# A nanobody against an Erwiniaceae lysozyme, one mutant at a time

The target is a lysozyme from the Erwiniaceae family of bacteria, possibly one domain of a larger protein. The binding site is built mostly from helices, with neighbouring loops at its edges.

Target sequence: MGYGYLIRNASEFEEYKNGISVTQADSLFRKVLVMYENAVKKFVKVNLTQSQFDALTILCYNIGIGNDSRGFGGSTVVKIINGESTGNLDSAWKAWNKSQGSVSSGLMKRRETELKIYYKADYTRL

The binder is a 122-residue nanobody with three binding loops, CDR1 to CDR3.

Starting sequence: QVQLQESGGGSVQPGGSLTLSCAASGYTFSNGHMGWFRQAPGKENEGVAAIGLVGGRTTYADSVKGRFTISRDNAKDTVYLRMNSLKPEDTAIYYCASDLLVLSLSNDWAYWGQGTQVTVSS

Predicted complex (target, then binder):
């Protein structure tokens, strides 16, 4: 999997190159990402491109791994990708937009960035 | 997952000082960037300060440079905001945030606390 590619190509990762080594930064991010990556592998039953996998990993990190009925694992996003629901993927993805019970403009931007990665392999932030 | 709980808010006179704390839990905390944001009534959420994983890189909004200091204690899973020379325009709800990748003062961070009120008035 291209987990190191995601870390190295995220615009925020470049801010560490002068403060800690790329190897140290990669090690730190790798320890955190592994459980979310494993959750994507567990719940998504179809082949994914690297950018699709990365986008789903970032989403899973933010909304939580959950299980078959909660969080990432129980999400409409996963169901649509698996062919278990016929809904609109963009809408299902963007529905994860609440912080503290209210719609957050920051989370909306985050979902848009994730969808750019998913569809276009475009890792730039909006 | 990651849970963030702010404390240390309160009322203070102009020129006063406060220190906010944010305790984090969840095994991803110590590897995440930490930030402080604030929202005054009727205004959009704005970034105040952010700090990198090992405390090396810090970023501050221009409006708080020289007055506010962000720091972190990774052994205690806690980030701090020391606020000196407080002004009435610093009155807001202050939120702690965490993200694995984002370090900018943009509001698209992954995890947010509940917020703590800071009021600066005579």
């Amino acid at each position: 999997m291209g987990y190191g590619y995601l870390i190295r190509n995220a615009s925020e990762f470049e801010e560490y190159k002068n403060g800690i080594s790329v190897t140290q930064a990669d090690s730190l991010f790798r320890k955190v990402l592994v459980m979310y990556e494993n959750a994507v592998k567990k719940f998504v039953k179809v082949n994914l491109t690297q950018s699709q996998f990365d986008a789903l990993t970032i989403l899973c990190y933010n909304i939580g791994i959950g299980n078959d009925s909660r969080g990432f694992g129980g999400s409409t996003v996963v169901k649509i990708i698996n062919g278990e629901s016929t809904g609109n993927l963009d809408s299902a993805w963007k529905a994860w937009n609440k912080s503290q019970g209210s719609v957050s403009s920051g989370l909306m931007k985050r979902r848009e960035t994730e969808l750019k990665i998913y569809y276009k392999a475009d890792y730039t932030r909006l | 997952q990651v849970q963030l709980q702010e404390s240390g808010g309160g009322s203070v006179q102009p020129g006063g000082s406060l220190t906010l704390s944010c305790a984090a839990s969840g095994y991803t905390f110590s590897n995440g960037h930490m930030g402080w944001f604030r929202q005054a009534p009727g205004k959009e959420n704005e970034g105040v300060a952010a700090i990198g994983l090992v405390g090396g890189r810090t970023t501050y909004a221009d409006s708080v440079k020289g007055r506010f200091t962000i720091s972190r204690d990774n052994a205690k899973d806690t980030v701090y905001l020391r606020m000196n020379s407080l002004k009435p325009e610093d009155t807001a709800i202050y939120y702690c945030a965490s993200d694995l990748l984002v370090l900018s003062l943009s509001n698209d961070w992954a995890y947010w606390g509940q917020g703590t009120q800071v009021t600066v008035s005579s």

Residues are numbered sequentially along each chain, without an antibody numbering scheme. Every replacement is in the binder, and each mutant is made from and compared with the best design so far. All structures and outcomes here are computed, and none is a laboratory measurement.

## CDR3 and the target's nonpolar surface

What does L100F do in CDR3? Predicted affinity decreases. The original leucine packs against the target's F29, V32, L33 and Y61, and its backbone hydrogen-bonds to Y61. With phenylalanine, no reliable binding pose emerges. Both side chains are nonpolar, so the trouble is probably the ring's size or shape.

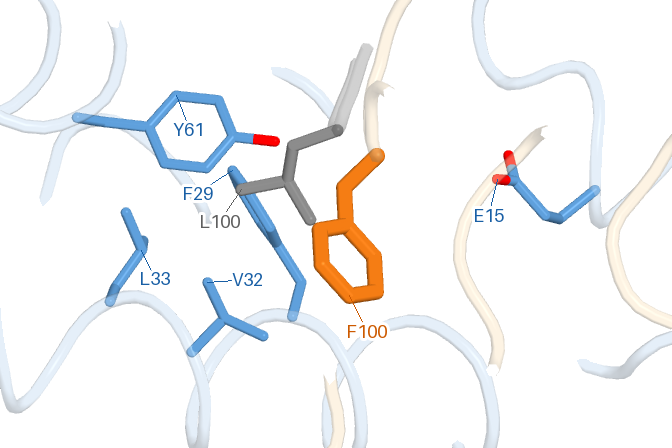
L100F near target F29, V32, L33 and Y61, with the old side chain gray, the new one orange and target residues blue. Dashes in these pictures mark polar contacts in a single prediction; the description keeps to bonds found in a majority of the models.

How does L101P+Y111G fare? It ranks worse. In CDR3, L101 rests against target A10, while Y111 contacts target Y61 and N62 and hydrogen-bonds to the Y61 backbone. The mutant has no dependable pose. Proline constrains the loop and glycine removes a whole ring, so either could be responsible.

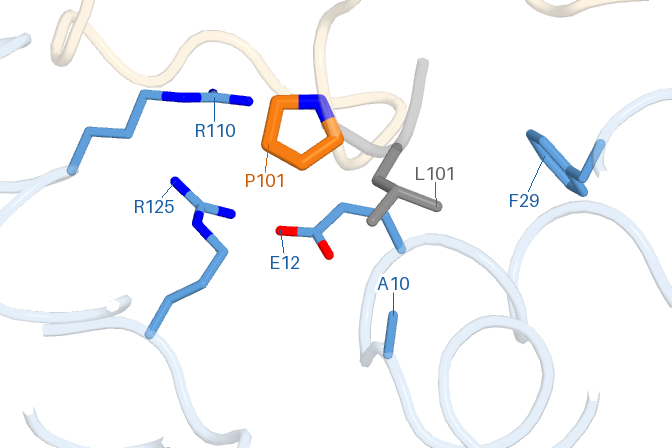
L101P overlaid on the earlier pose, near target A10, E12 and F29.

What about L100F+L101K? This pair is predicted to bind more weakly, and its placement is uncertain. Lysine puts a charge where leucine meets the target's nonpolar A10, but L100F already ranks worse alone, so we learn little about the lysine. The starting design stays.

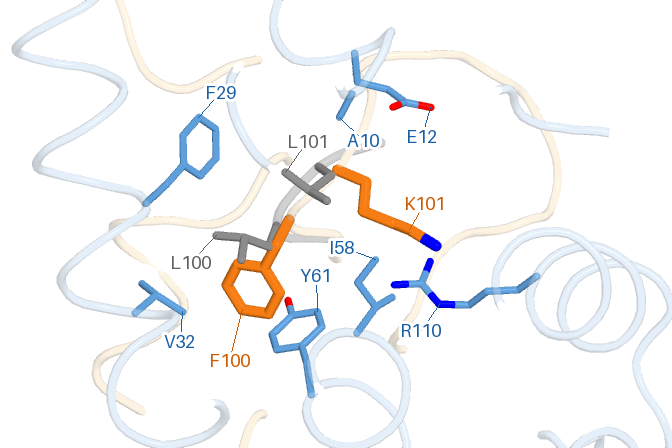
L100F+L101K overlaid on the earlier pose, near target A10, F29, V32 and Y61.

## The charged edges of the site

What happens with R57K+S104K? Predicted affinity increases, and both replacements carry forward. In CDR2, R57 only grazes target E15, whereas K57 packs against it and forms a salt bridge. In CDR3, S104 brushes target R125, whereas K104 lies against target E12. Lysines plausibly suit these two acidic residues, though their contributions cannot be separated.

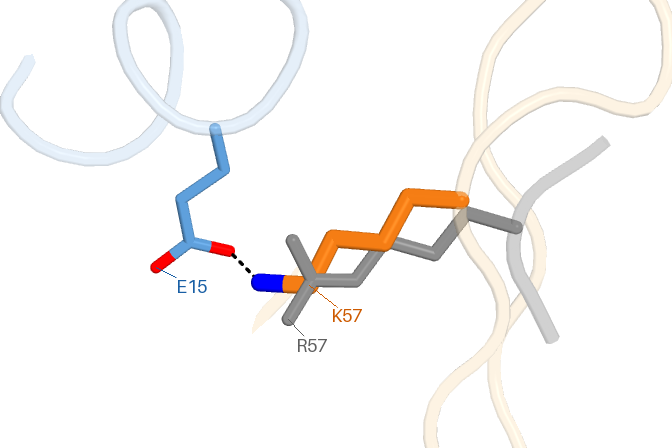
R57K beside target E15.

And K104S+D108E? This mutant is predicted to weaken binding. It undoes the lysine next to target E12 and lengthens CDR3's D108, which packs against target R110, hydrogen-bonds to it through the backbone and forms a salt bridge with target R125. The negative charge survives, yet no convincing pose does. Either replacement could account for that.

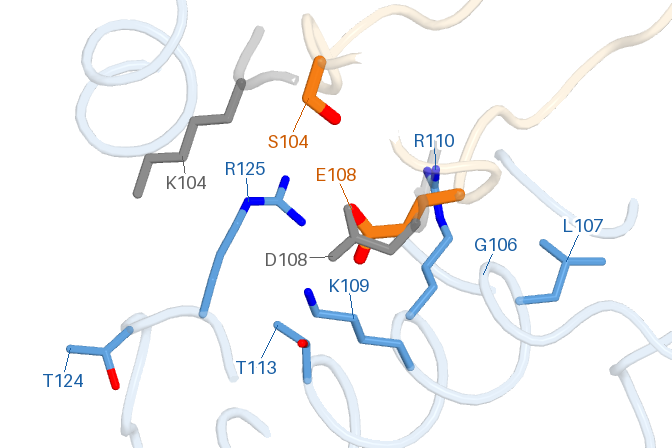
K104S+D108E, with target K109, R110 and R125.

## CDR2 and the far end of CDR3

What does L53H do in CDR2? It ranks far worse. The leucine sits against the target's Y16, L28 and F29, with a backbone hydrogen bond to Y16. With histidine, the binder cannot be placed reliably. A polar ring is probably a poor match for this greasy patch.

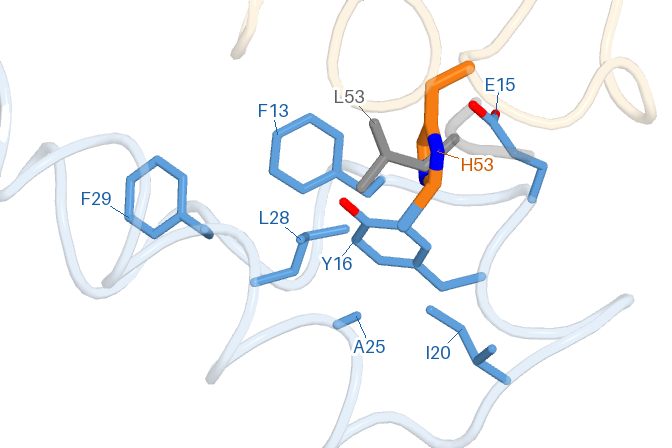
L53H near target Y16, L28 and F29.

How about Y27Q+L53I? Predicted affinity is essentially unchanged, so neither replacement is kept. Isoleucine no longer packs against target Y16, but retains the backbone bond to it and the contacts with L28 and F29. In CDR1, position 27 trades packing on target V32 for a hydrogen bond to target Y36. Position 53 seems to tolerate another nonpolar shape.

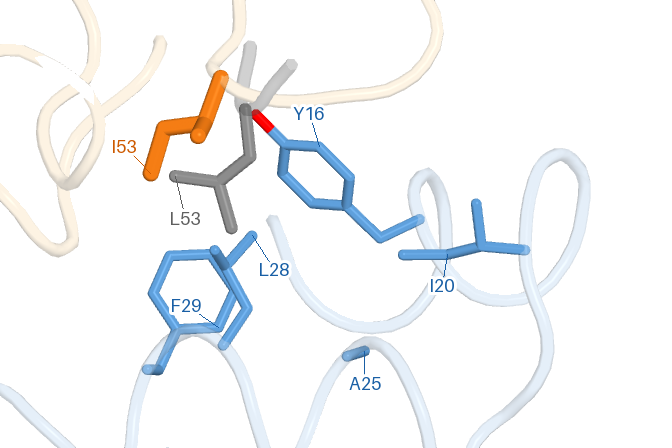
L53I near target Y16, L28 and F29.

What comes of Y111F in CDR3? It is predicted to bind more tightly and becomes the best design so far. Tyrosine packs against target Y61 and hydrogen-bonds to its backbone. Phenylalanine gives up that bond and lies against both Y61 and N62, which suggests that the ring's fit matters more than the hydroxyl. Nearby, binder D108 gains contact with target K109 and loses its salt bridge to target R125, so that bridge appears dispensable.

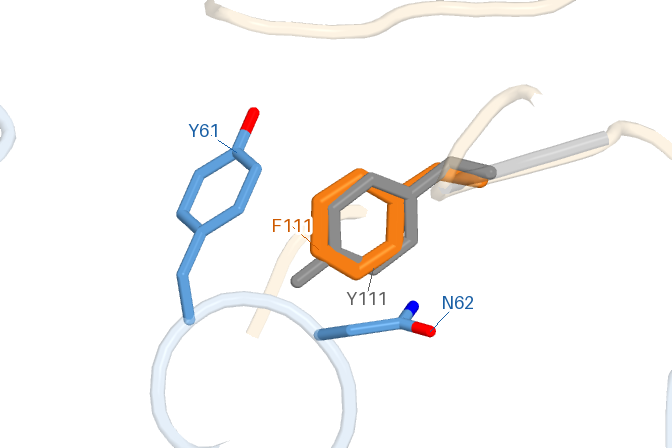
Y111F beside target Y61 and N62.

Where does L53A+N107G land? Predicted affinity decreases sharply, and no trustworthy pose remains. Alanine removes most of the side chain covering target Y16, L28 and F29, while glycine removes the CDR3 side chain that hydrogen-bonds to target K109. Lost nonpolar packing is a likely cause, but is not tested alone.

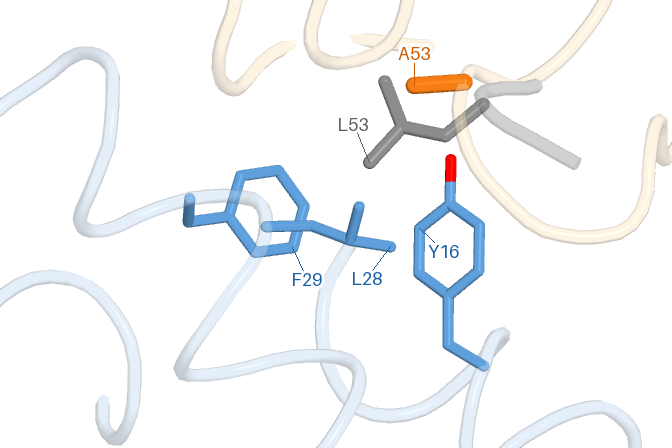
L53A overlaid on the earlier pose, near target Y16, L28 and F29.

## The middle of CDR3

What is the effect of L101M+D108E? The mutant ranks worse. L101 by now packs against target L6 and L126, whereas methionine only skims target A10 and E12. E108 restores the salt bridge to target R125 but drops the contact with K109. Binder H33 and L53 also lose hydrogen bonds to target Y16. One regained charge pair apparently cannot offset these losses.

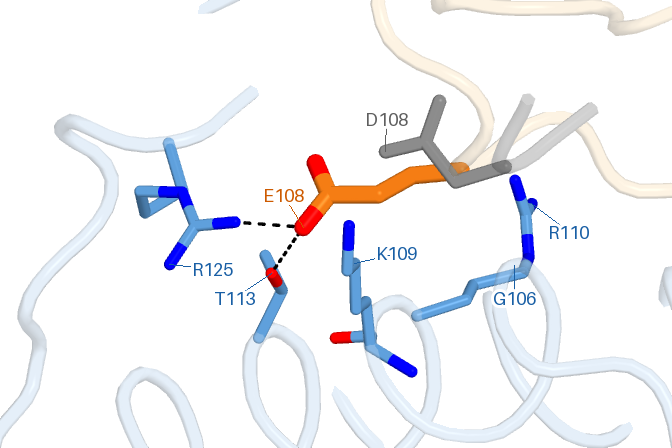
D108E near target K109, R110 and R125.

And L103H+A110Y? It is predicted to bind much more weakly, with no clear pose. L103 packs against target E12 and A110 against target Y61, and their backbones hydrogen-bond to target E12 and N62 respectively. Tyrosine may be too large for the alanine's place, although the histidine could also contribute.

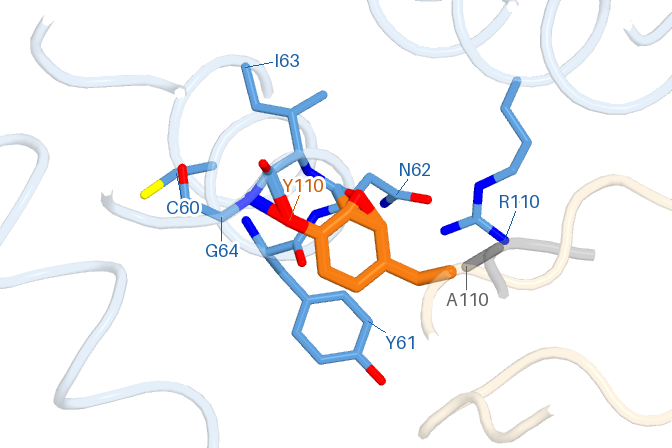
A110Y near target Y61, N62 and R110.

How does S106H+D108G do? It ranks far worse, and its position on the target is unresolved. S106 has only a glancing contact with target K109, but D108 lies against both K109 and R110. Glycine removes an acidic side chain from these basic neighbours and may loosen the loop. The histidine's share is unknown.

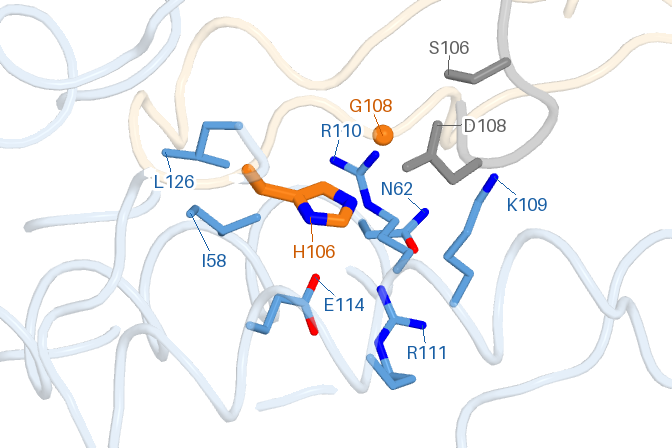
S106H+D108G overlaid on the earlier pose, near target K109, R110 and R111.

What follows from D99W+V102R? Predicted affinity decreases steeply, leaving no credible pose. D99 forms a salt bridge with target R110, and V102 lightly touches target E12 and R110. The mutant removes a negative charge and adds a positive one near that arginine, probably an unfavourable combination.

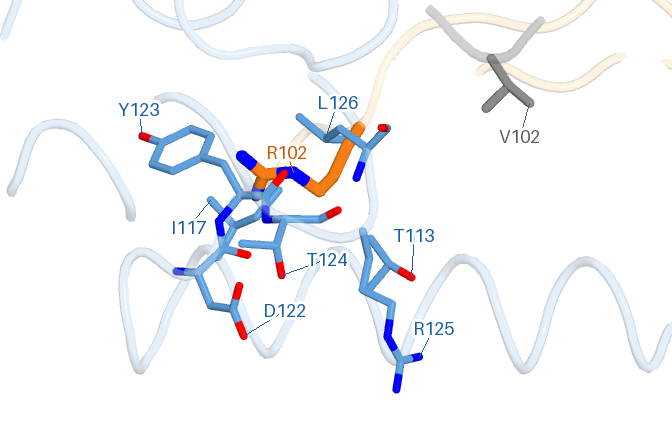
V102R overlaid on the earlier pose, near target T113, R125 and L126.

Does Y27F+K104H change the ranking? It stays about level, and the pair is set aside. Position 27 in CDR1 exchanges a faint contact with target Y61 for one with Y36. H104 only brushes target E12 and R125, where lysine packs against E12. That packing does not appear essential.

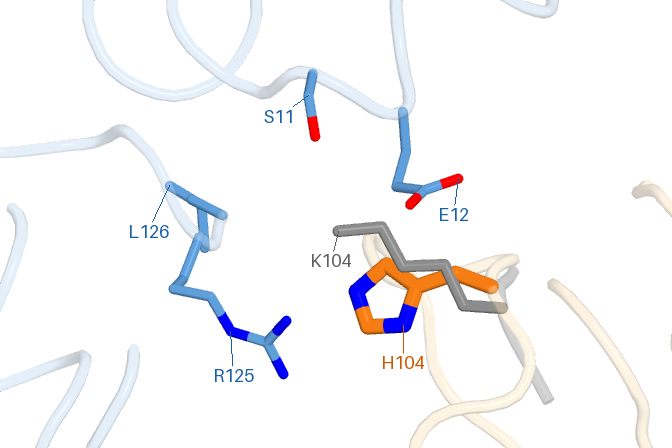
K104H near target E12, R125 and L126.

What about L103A+D108P? It is predicted to weaken binding greatly, and no firm pose is found. Alanine shortens the side chain resting on target E12. Proline removes the charge beside target K109 and R110, and its missing backbone NH could disrupt local hydrogen bonding. Either change might unsettle CDR3.

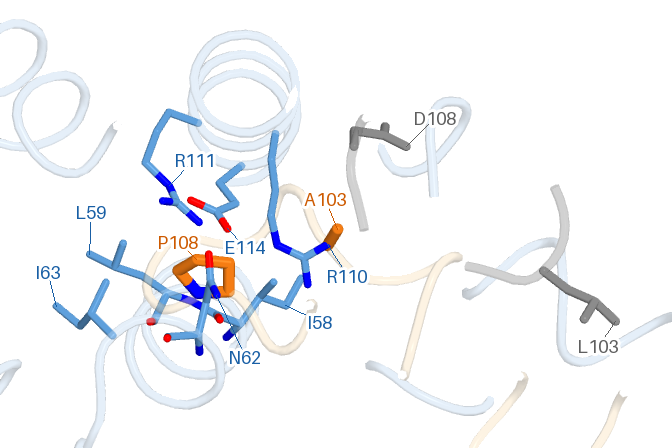
L103A+D108P overlaid on the earlier pose, near target N62, R110 and R111.

## CDR1 and its neighbours

How does Y27D+L53W compare? Predicted affinity increases, and both replacements are kept. Y27 hardly reaches target Y61, and D27 makes no lasting contact. W53 gives up leucine's contacts with target Y16 but keeps L28 and F29 and extends to V32. Binder K104 also shifts from target E12 to hydrogen-bond with the backbone of target R125. The broad tryptophan ring plausibly covers the nonpolar patch better, though it is never tested alone.

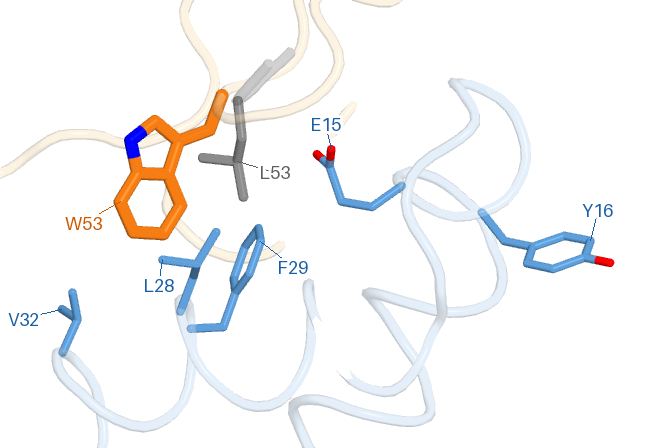
L53W near target Y16, L28, F29 and V32.

What does H33E do in CDR1? It ranks far worse. Histidine packs against target F29, whereas glutamate finds no stable partner. The binder shifts, making new contacts elsewhere but losing the hydrogen bonds from its K104 and N107 to target R125 and K109. A negative charge probably sits poorly against this aromatic surface.

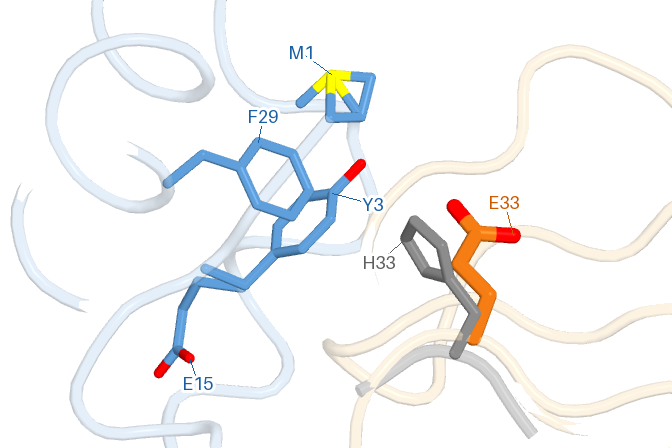
H33E near target E15 and F29.

And F29G+V102L? This mutant is predicted to bind more tightly, and both replacements carry forward. The binder's own F29, in CDR1, only grazes target V32, and glycine makes no persistent contact. In CDR3, V102 scarcely meets target R110, while the longer leucine packs against target L126. That nonpolar contact may explain the gain, despite binder N107 losing its hydrogen bond to target K109, but the glycine could matter too.

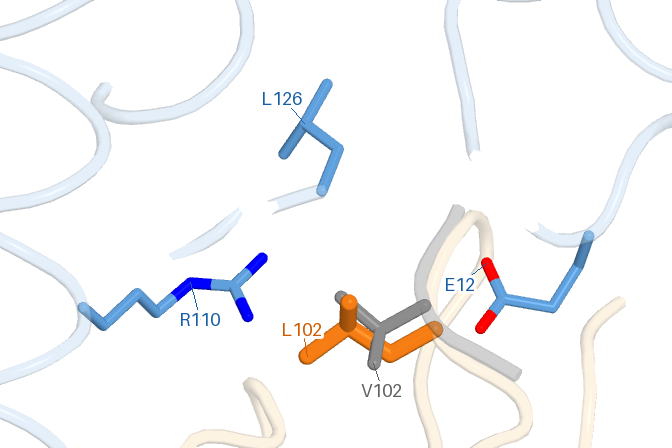
V102L near target E12, R110 and L126.

## The whole interface

The best design overall carries Y27D+F29G+L53W+R57K+V102L+S104K+Y111F. It ranks far better than the start, and its interface is predicted with confidence.

Final sequence: QVQLQESGGGSVQPGGSLTLSCAASGDTGSNGHMGWFRQAPGKENEGVAAIGWVGGKTTYADSVKGRFTISRDNAKDTVYLRMNSLKPEDTAIYYCASDLLLLKLSNDWAFWGQGTQVTVSS

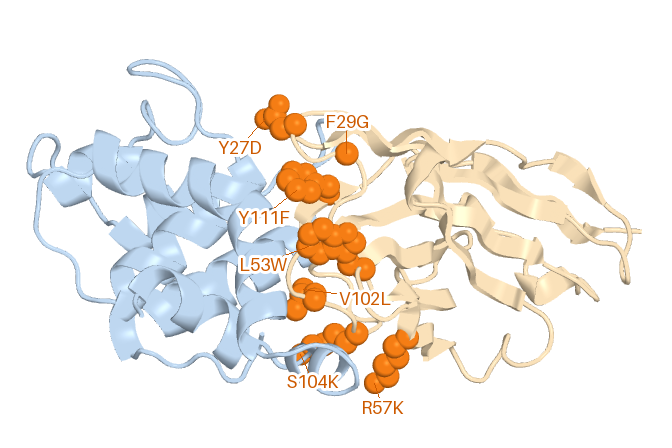
The final complex, with the target pale blue, the binder pale orange and side chains that differ from the start as orange spheres.

The predictions favor nonpolar coverage of the target's L28, F29, V32, L33 and Y61. On the binder, that means leucine at 100, a substantial hydrophobic residue such as tryptophan at 53, and phenylalanine at 111 against target Y61 and N62. Binder H33 meets target Y16 and F29, while leucines at 101 and 102 reach target L6, A10, I58 and L126.

Around this core, the predictions favor keeping binder D99 and D108 beside target R110, with a small residue at binder position 110. Lysines at 57 and 104 suit the edge near target E15 and E12, although histidine seems tolerated at 104. The binder's framework residues W112 and Q114, never varied here, hydrogen-bond to target Q100. Binder position 27 appears permissive.

The clearest replacements to avoid, each predicted to weaken binding on its own, are L53H, H33E and L100F. Every mutant replacing binder D99, L101, L103, D108 or A110 also ranks worse, but always with a second replacement, so those warnings are less certain.